# Minibinder substitutions against ribonuclease P protein component

The target is the ribonuclease P protein component from Eubacteriales.

Target sequence: MKRFPSVKKSADYQRAYQRGKSRANACLAVYVFPNGMEGNRLGISCSKKIGNSVVRHSLARKLREIFRRNKNLKQGLDIIVVVRKASASADYRKIERAYLELCSRHHILEEEETDGAMAEF

Starting binder sequence: ENIYERKFNVILSRETYEKVKPFSKYFEGIKPIPMDNGGELIRFIVYYRMAEKLLKMFDADVVDIEEHYQ

This is the structural model for those sequences.
């Protein structure tokens, strides 16, 4: 049941790059585009300039885990993450903060229905 | 399909973009990507040979030459 929802087709990456909204910080550039499905999908782009195959696969694993753990997002989106050079030396927490910061700037974070009650504390 | 006929997205820092700006007649769809510090990255579309050259010579985020996910 829990297959990882990946953007696989080259055309879907191109659609997001050309038609999607984009934001960046030092670690990542993130594109967001509505996909017409019920759930979100993650695509990862990581050039050879970032590091060797081991480094690039490690970054991809971190991003997949970050995506999996952070499900409080608007749904039906293709989220394409382009890894920037600063991520090559970044630990998981730094990459996660960079990802969530861009999700916030894209206005795709969702708050729980009880968020107002929590804020009263 | 012939990779030399394909078009690729390139993302550069503003600083690096200024260094290659004299060749911008070969760049399609030049647009900024807003950064958190008020600065910008510059994205554009080029053919494979230019994308490969930019990847090798500069700190460019070239999209769709390599995809590493899963």
């Amino acid at each position: 049941m829990k297959r990882f929802p990946s953007v696989k087709k080259s055309a879907d990456y191109q659609r997001a790059y050309q038609r999607g909204k984009s934001r960046a910080n030092a670690c990542l550039a993130v594109y967001v585009f509505p996909n017409g499905m019920e759930g979100n999908r993650l695509g990862i782009s990581c050039s050879k300039k970032i590091g060797n195959s081991v480094v690039r696969h490690s970054l991809a694993r971190k991003l997949r885990e970050i995506f999996r753990r952070n499900k409080n997002l608007k749904q039906g989106l293709d989220i394409i993450v382009v890894v920037r050079k600063a991520s090559a030396s970044a630990d998981y927490r730094k990459i996660e903060r960079a990802y969530l910061e861009l999700c916030s700037r894209h206005h795709i974070l969702e708050e729980e229905e009880t968020d107002g009650a929590m804020a009263e504390f | 399909e012939n990779i030399y006929e394909r078009k690729f997205n390139v993302i550069l820092s503003r600083e690096t973009y200024e260094k290659v700006k004299p060749f911008s007649k070969y760049f399609e769809g030049i647009k900024p990507i807003p950064m958190d510090n008020g600065g910008e990255l510059i994205r554009f579309i080029v053919y494979y040979r230019m994308a490969e050259k930019l990847l090798k010579m500069f700190d460019a985020d070239v999209v769709d030459i390599e995809e590493h996910y899963q």

All structures and effects described here are computed predictions, without confirmation by experiment.

## 1. Leu55Phe/His68Tyr

The Leu55Phe/His68Tyr mutant underperforms the starting design in silico. Leu55, in the binder's second helix, only grazes target Lys49, and loop residue His68 only grazes target Ile44. The mutant has no reliable pose, so the cost cannot be traced to either larger side chain. The start remains the running best.

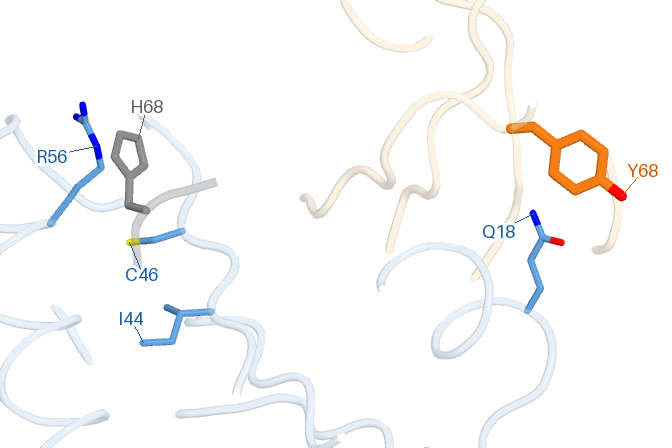
His68Tyr on the earlier design's pose near target Gln18, Ile44, Cys46 and Arg56, with the old side chain gray, the new one orange and target residues blue. The close-ups each come from a single predicted structure, whose polar contacts are dashed; the text goes by what most predictions agree on, which may be fewer bonds.

## 2. Phe58Asp

With Phe58Asp, predicted affinity rises sharply. The phenylalanine, in a binder loop, has little contact with target Lys49, whereas Asp58 hydrogen-bonds to it through the backbone, as binder Leu55 and Met57 now do too. Farther away, binder Asn9 gains a hydrogen bond to target Tyr31. A small acidic residue plausibly suits this lysine-rich target loop, although no salt bridge appears. The mutant becomes the running best.

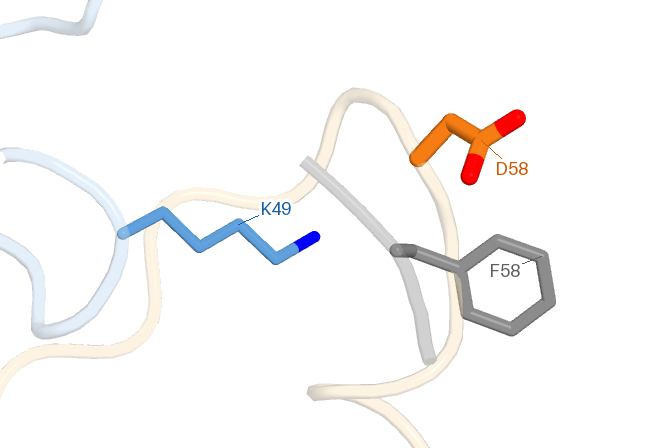
Phe58Asp beside target Lys49.

## 3. Met57Gln/Ile65Asn

Met57Gln/Ile65Asn underperforms the running best in silico. Binder loop position 57 keeps its backbone hydrogen bond to target Lys49, but Asn65 gives up the isoleucine's packing against target Ser10, Gln14 and Tyr17 and merely brushes Ser10. Binder Asn9 also trades its bond to target Tyr31 for one to Gln14. Lost nonpolar packing on the target helix is a likely cause, though neither substitution is tested alone. Both are dropped.

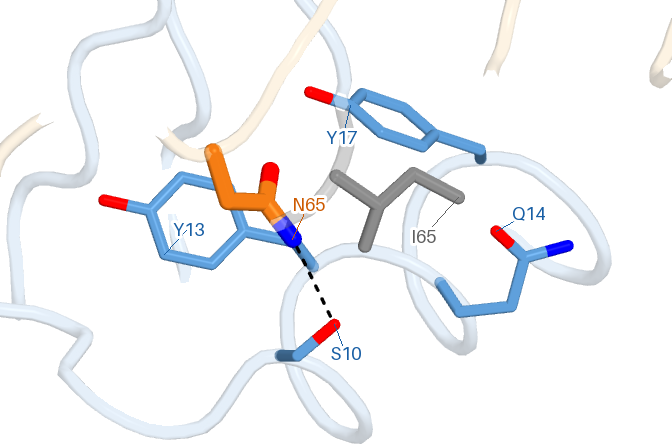
Ile65Asn with target Ser10, Tyr13, Gln14 and Tyr17.

## 4. Asp36Tyr

Predicted affinity falls steeply with Asp36Tyr. Asp36 sits just past the binder's second strand, pairing backbone to backbone with target Ala24 and resting on Asn25. It also lies near the like charge of target Glu101, yet a neutral aromatic replacement leaves no dependable pose. The aspartate may help shape this loop, and it stays.

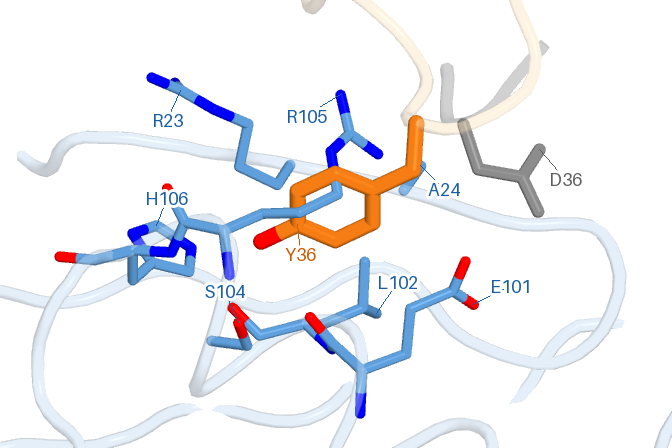
Asp36Tyr on the earlier design's pose, with nearby target residues including Ala24, Glu101 and Arg105.

## 5. Lys31Arg/Pro34Glu

The Lys31Arg/Pro34Glu mutant outperforms the running best in silico. Both positions lie in the binder's second strand. Lys31 scarcely reaches target Gln18, while Arg31 hydrogen-bonds to the backbone of target Gly20. Glu34 keeps the proline's backbone bond to target Arg105, but not its packing on Arg23 or backbone pairing with Ala24. Binder Asp61 also gains a bond to the backbone of target Lys85.

Arginine's reach and an acid near basic target residues could each help, but their contributions cannot be separated. Both are carried forward.

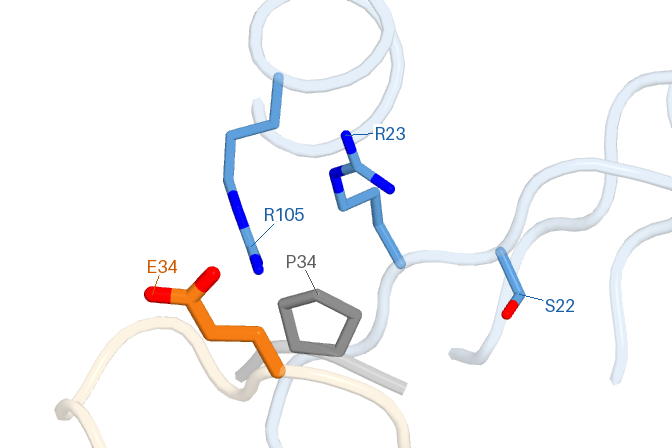
Pro34Glu with target Ser22, Arg23 and Arg105.

## 6. Gln70Thr

Gln70Thr underperforms by a wide margin in silico. The binder's C-terminal glutamine hydrogen-bonds to target Ser6 and makes a backbone bond to target Arg64, while the mutant yields no trustworthy pose. Threonine is also polar, but its short, branched side chain may be a poor stand-in for a long amide. Gln70 is retained.

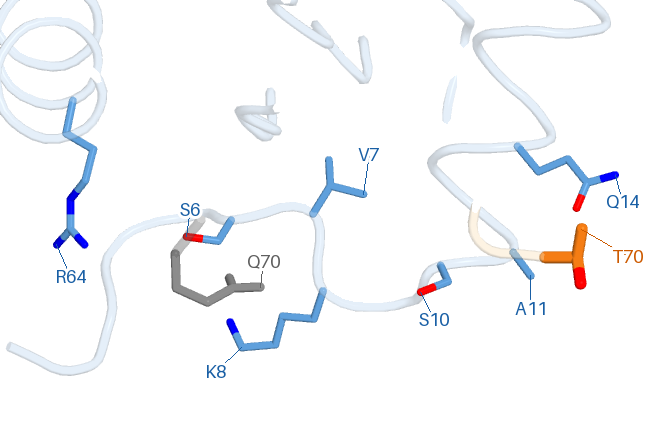
Gln70Thr on the earlier design's pose, with surrounding target residues including Ser6, Lys8 and Arg64.

## 7. Lys7Val

Lys7Val brings a large fall in predicted affinity. Lys7, in the binder's first strand, makes only glancing contact with target Gln14, yet with valine the complex cannot be placed with confidence. So small a contact does not explain the loss. The running best is unchanged.

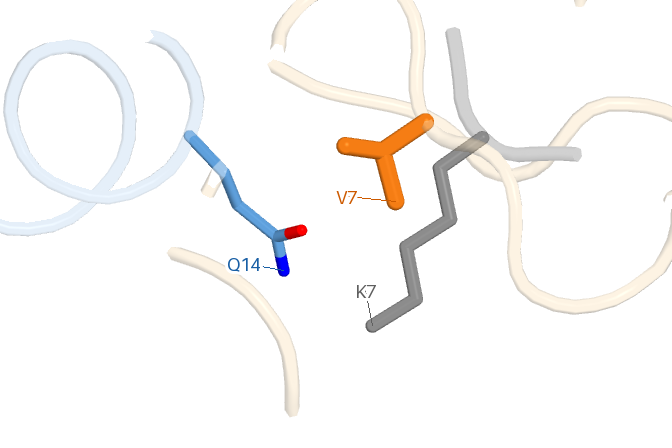
Lys7Val on the earlier design's pose near target Gln14.

## 8. Met35Arg

In silico, Met35Arg greatly underperforms the running best. Met35, in the binder's second strand, lies against target Ala24 and Asn25, and no reliable pose emerges with arginine. A bulkier, charged side chain may fit poorly where a flexible nonpolar one packs, particularly with target Arg84 and Arg105 nearby. Methionine is kept.

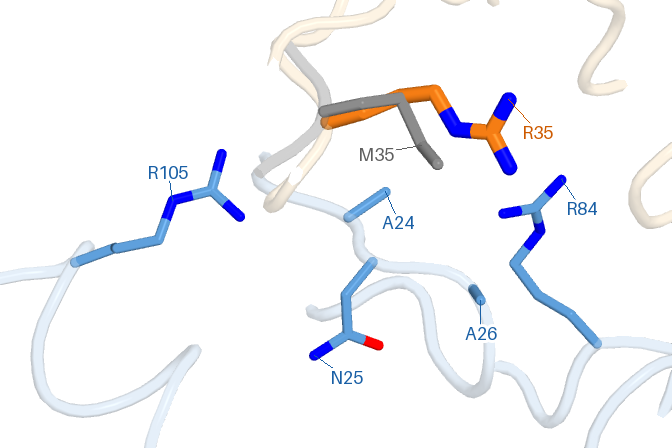
Met35Arg on the earlier design's pose with target Ala24, Asn25, Ala26, Arg84 and Arg105.

## 9. Ile65Thr/Glu66Tyr

Predicted affinity falls for Ile65Thr/Glu66Tyr. In this binder loop, Thr65 packs and hydrogen-bonds with target Gln14 but loses the isoleucine's contacts with Ser10 and Tyr17. Tyr66 rests on target Ser10, to which the glutamate formed a hydrogen bond.

Binder Ile45 also leaves target Gln18, and a new salt bridge from binder Glu34 to target Arg105 does not rescue the mutant. Either substitution could be responsible, and neither is kept.

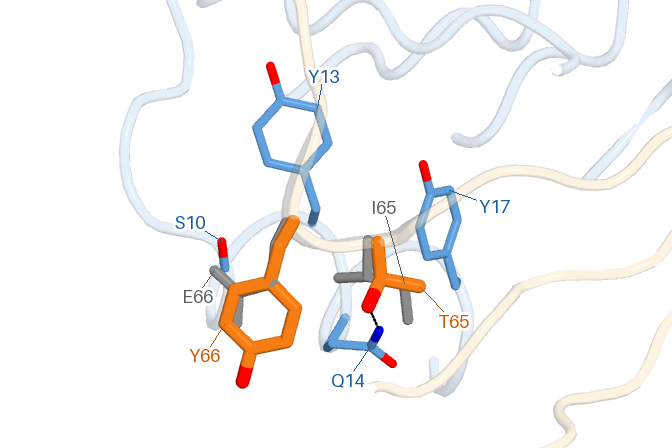
Ile65Thr/Glu66Tyr with target Ser10, Tyr13, Gln14 and Tyr17.

## 10. Gln70Glu

The Gln70Glu mutant underperforms heavily in silico. Glutamate matches the length of the glutamine that bonds to target Ser6, but the predicted pose becomes uncertain. Together with the threonine result, this suggests that the binder's terminus needs the neutral amide, which can both donate and accept hydrogen bonds, as well as the reach. Gln70 stays.

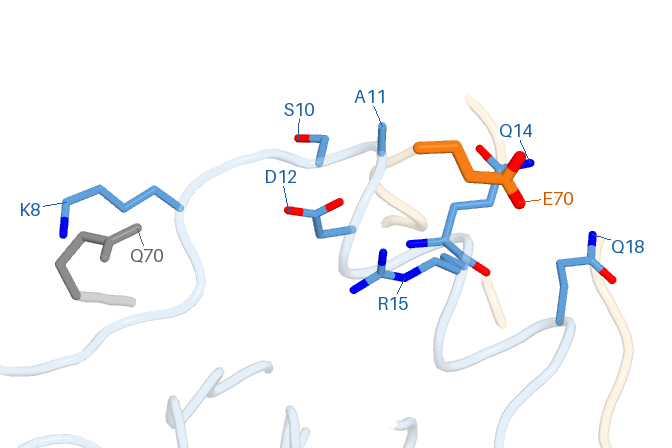
Gln70Glu on the earlier design's pose, with nearby target residues including Lys8, Ser10, Asp12 and Arg15.

## 11. Asp61Lys

With Asp61Lys, predicted affinity drops sharply. Asp61, in the binder's fourth strand, forms a salt bridge with target Arg84, packs against Ser47 and Arg84, and hydrogen-bonds to the backbone of Lys85. The mutant has no well-defined pose. Reversing the charge probably turns attraction to this basic patch into repulsion, and the aspartate is retained.

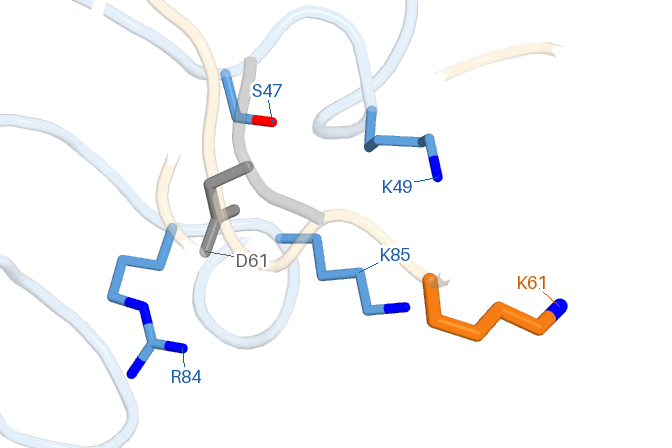
Asp61Lys on the earlier design's pose with target Ser47, Lys49, Arg84 and Lys85.

## 12. Gly29His/Glu66Leu

Gly29His/Glu66Leu substantially underperforms the running best in silico. His29 packs on target Gln18 from a binder loop position that had no lasting contact, while Leu66 replaces the hydrogen bond to target Ser10 with packing.

Elsewhere, binder Leu55 loses its packing on target Lys48, and binder Asp61 its packing on Ser47 and Arg84, despite new backbone bonds nearby. These distant changes suggest a shifted pose, which either substitution might cause. Both are discarded.

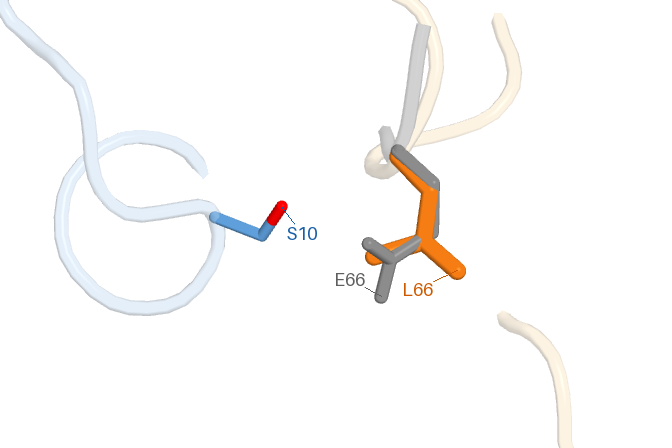
Glu66Leu beside target Ser10.

## 13. Asp59Lys

Predicted affinity falls a long way with Asp59Lys. Binder loop residue Asp59 only skims target Lys85, and the lysine finds no stable partner. Around it, binder Leu55 loses its packing on target Lys48, Met57 its backbone bond to target Lys49, and Asp61 its packing on target Ser47.

New contacts with target Gln14 and Val82 do not compensate. The acid probably complements this basic region even with little direct contact, and it is kept.

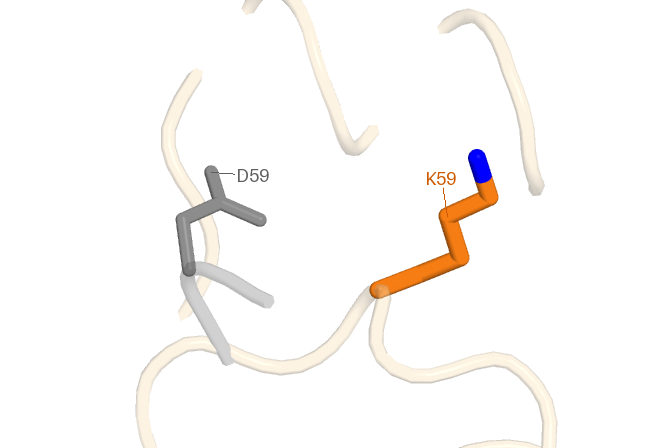
Asp59Lys with the old binder laid onto the new pose and no target residue close enough to be drawn.

## 14. Arg43Lys

Arg43Lys underperforms markedly in silico. From the binder's third strand, Arg43 hydrogen-bonds to the backbone of target Tyr17. Lysine preserves the charge but gives no credible pose, which suggests that the reach and multiple hydrogen-bond donors of arginine matter here. The running best keeps Arg43.

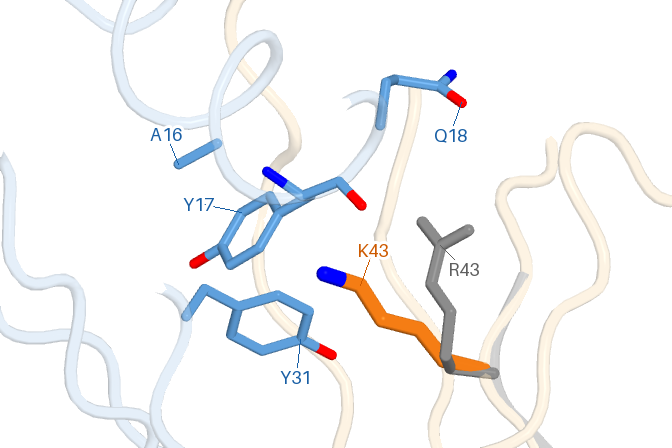
Arg43Lys on the earlier design's pose with target Ala16, Tyr17, Gln18 and Tyr31.

## 15. Glu66Ile

Glu66Ile on its own causes a steep fall in predicted affinity. The binder's hydrogen bond to target Ser10 disappears, and isoleucine makes no persistent contact. As in the Gly29His/Glu66Leu mutant, packing on target Ser47, Lys48 and Arg84 is lost too. Tyrosine, leucine and isoleucine here all forfeit the Ser10 bond, so the glutamate may help hold the binder in position. It stays.

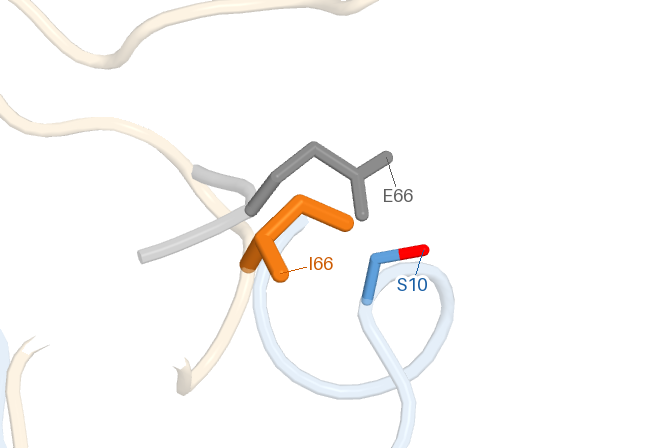
Glu66Ile near target Ser10.

## 16. Asp36Ala

The Asp36Ala mutant greatly underperforms in silico. Alanine removes the like charge near target Glu101 and shortens the side chain that rests on target Asn25, leaving the pose unresolved. Since small and large neutral replacements both do poorly, bulk alone is an unlikely explanation. Asp36 may support the binder's loop or suit the target's overall positive charge, and it is retained.

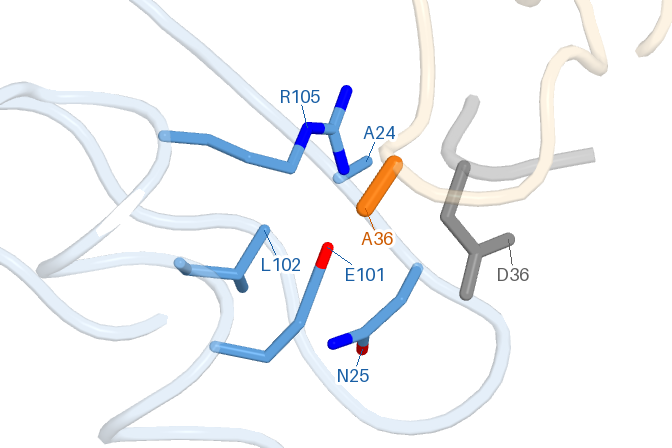
Asp36Ala on the earlier design's pose with target Ala24, Asn25, Glu101, Leu102 and Arg105.

## 17. Met35Leu

Predicted affinity falls sharply with Met35Leu. Leucine is nonpolar, like the methionine lying on target Ala24 and Asn25, yet it gives no dependable pose, just as arginine did. Charge therefore cannot explain both results. The site may need methionine's slim, unbranched, neutral side chain, which remains in the running best.

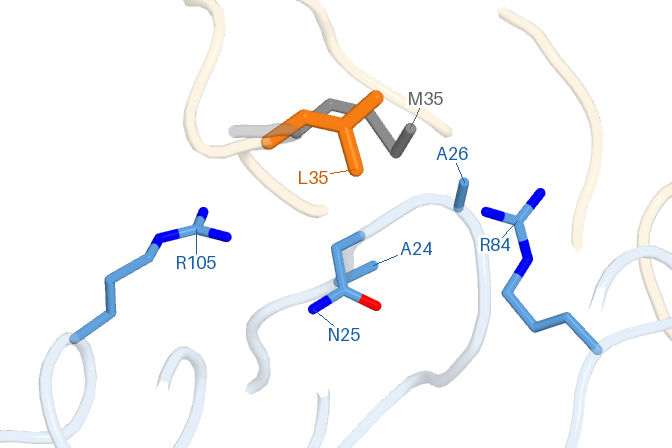
Met35Leu on the earlier design's pose with target Ala24, Asn25, Ala26, Arg84 and Arg105.

## 18. Phe8Leu

In silico, Phe8Leu underperforms the running best by a large margin. Phe8, in the binder's first strand, has only marginal contact with target Lys48, and leucine has none that persists. Binder Leu55 also loses its packing on Lys48, and binder Asp61 its packing on target Ser47 and its bond to the Lys85 backbone. The aromatic ring may brace the part of the binder that faces this target loop. Phe8 is kept.

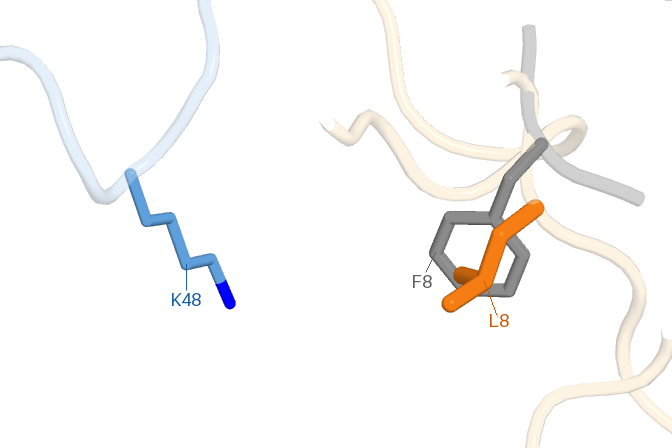
Phe8Leu near target Lys48.

## 19. Asn9Leu

With Asn9Leu, predicted affinity rises strongly. Asn9, in the binder's first strand, packs on target Tyr17 and hydrogen-bonds to target Tyr31, whereas leucine packs on both tyrosines. Binder Arg43 now supplies a hydrogen bond to Tyr31, so a nonpolar side chain appears to cover the aromatic patch without costing it a polar partner.

Binder Ala60 gains a backbone bond to target Lys49 as Leu55 loses one, and binder Ile65 stops packing on target Ser10. The mutant becomes the running best.

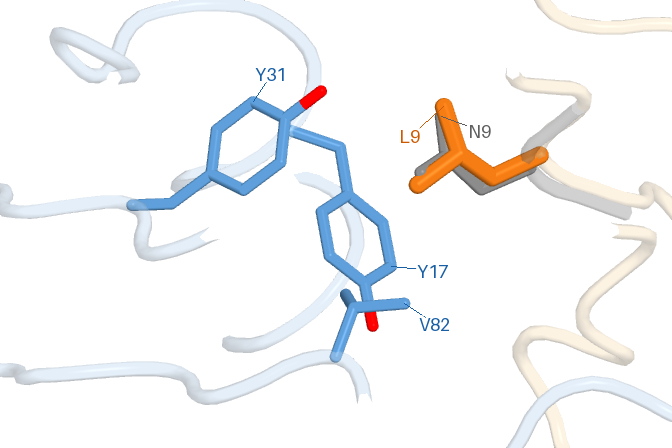
Asn9Leu with target Tyr17, Tyr31 and Val82.

## What this target wants from a binder

The best design overall is Asn9Leu/Lys31Arg/Pro34Glu/Phe58Asp, which far outperforms the start in silico and has a confidently predicted interface.

Final binder sequence: ENIYERKFLVILSRETYEKVKPFSKYFEGIRPIEMDNGGELIRFIVYYRMAEKLLKMDDADVVDIEEHYQ

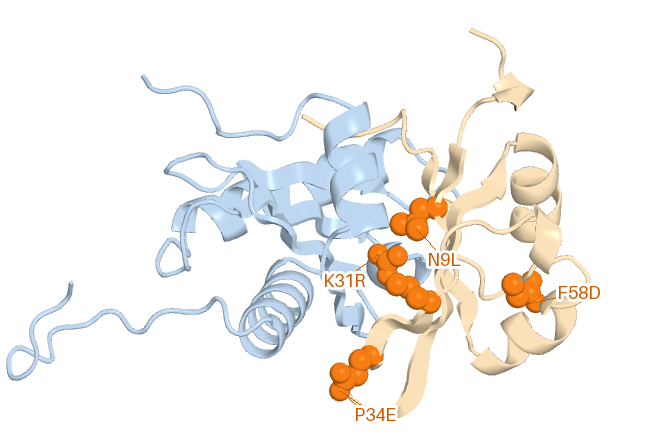
The whole final complex, with the target pale blue, the binder pale orange and side chains that differ from the start as orange spheres.

The predictions favor nonpolar packing around target Tyr17, with binder Leu9 against Tyr17 and Tyr31, and binder Ile65 against Gln14 and Tyr17. Beside them they favor arginine at binder position 43, bonding to Tyr31 and the Tyr17 backbone. Binder Arg31 ends up bonding to the backbone of target Tyr17 and Gln18, though its benefit is seen only together with Glu34.

Facing target Ser47 to Lys49, Arg84 and Lys85, the predictions favor aspartates at binder positions 58, 59 and 61. Asp61 supplies the salt bridge, while binder residues 57, 58, 60 and 62 make backbone bonds to the lysine loop.

Binder residues 33 to 36 run along target Ser22 to Asn25, where methionine is preferred at 35 and aspartate at 36, despite nearby target Glu101. In the binder's tail, the predictions favor Glu66 for its bond to target Ser10 and glutamine at position 70. The unvaried binder Tyr69 pairs backbone to backbone with target Ile44 and packs against Cys46, Arg56, His57 and Ala60.

The predictions disfavor lysine at binder positions 59 and 61, hydrophobic replacements for Glu66, and even conservative substitutions of Phe8, Met35, Arg43 and Gln70. Sparse contact is no guarantee that a position is free to change: replacing binder Phe58 raises predicted affinity greatly, but replacing Lys7, Phe8 or Asp59 lowers it greatly.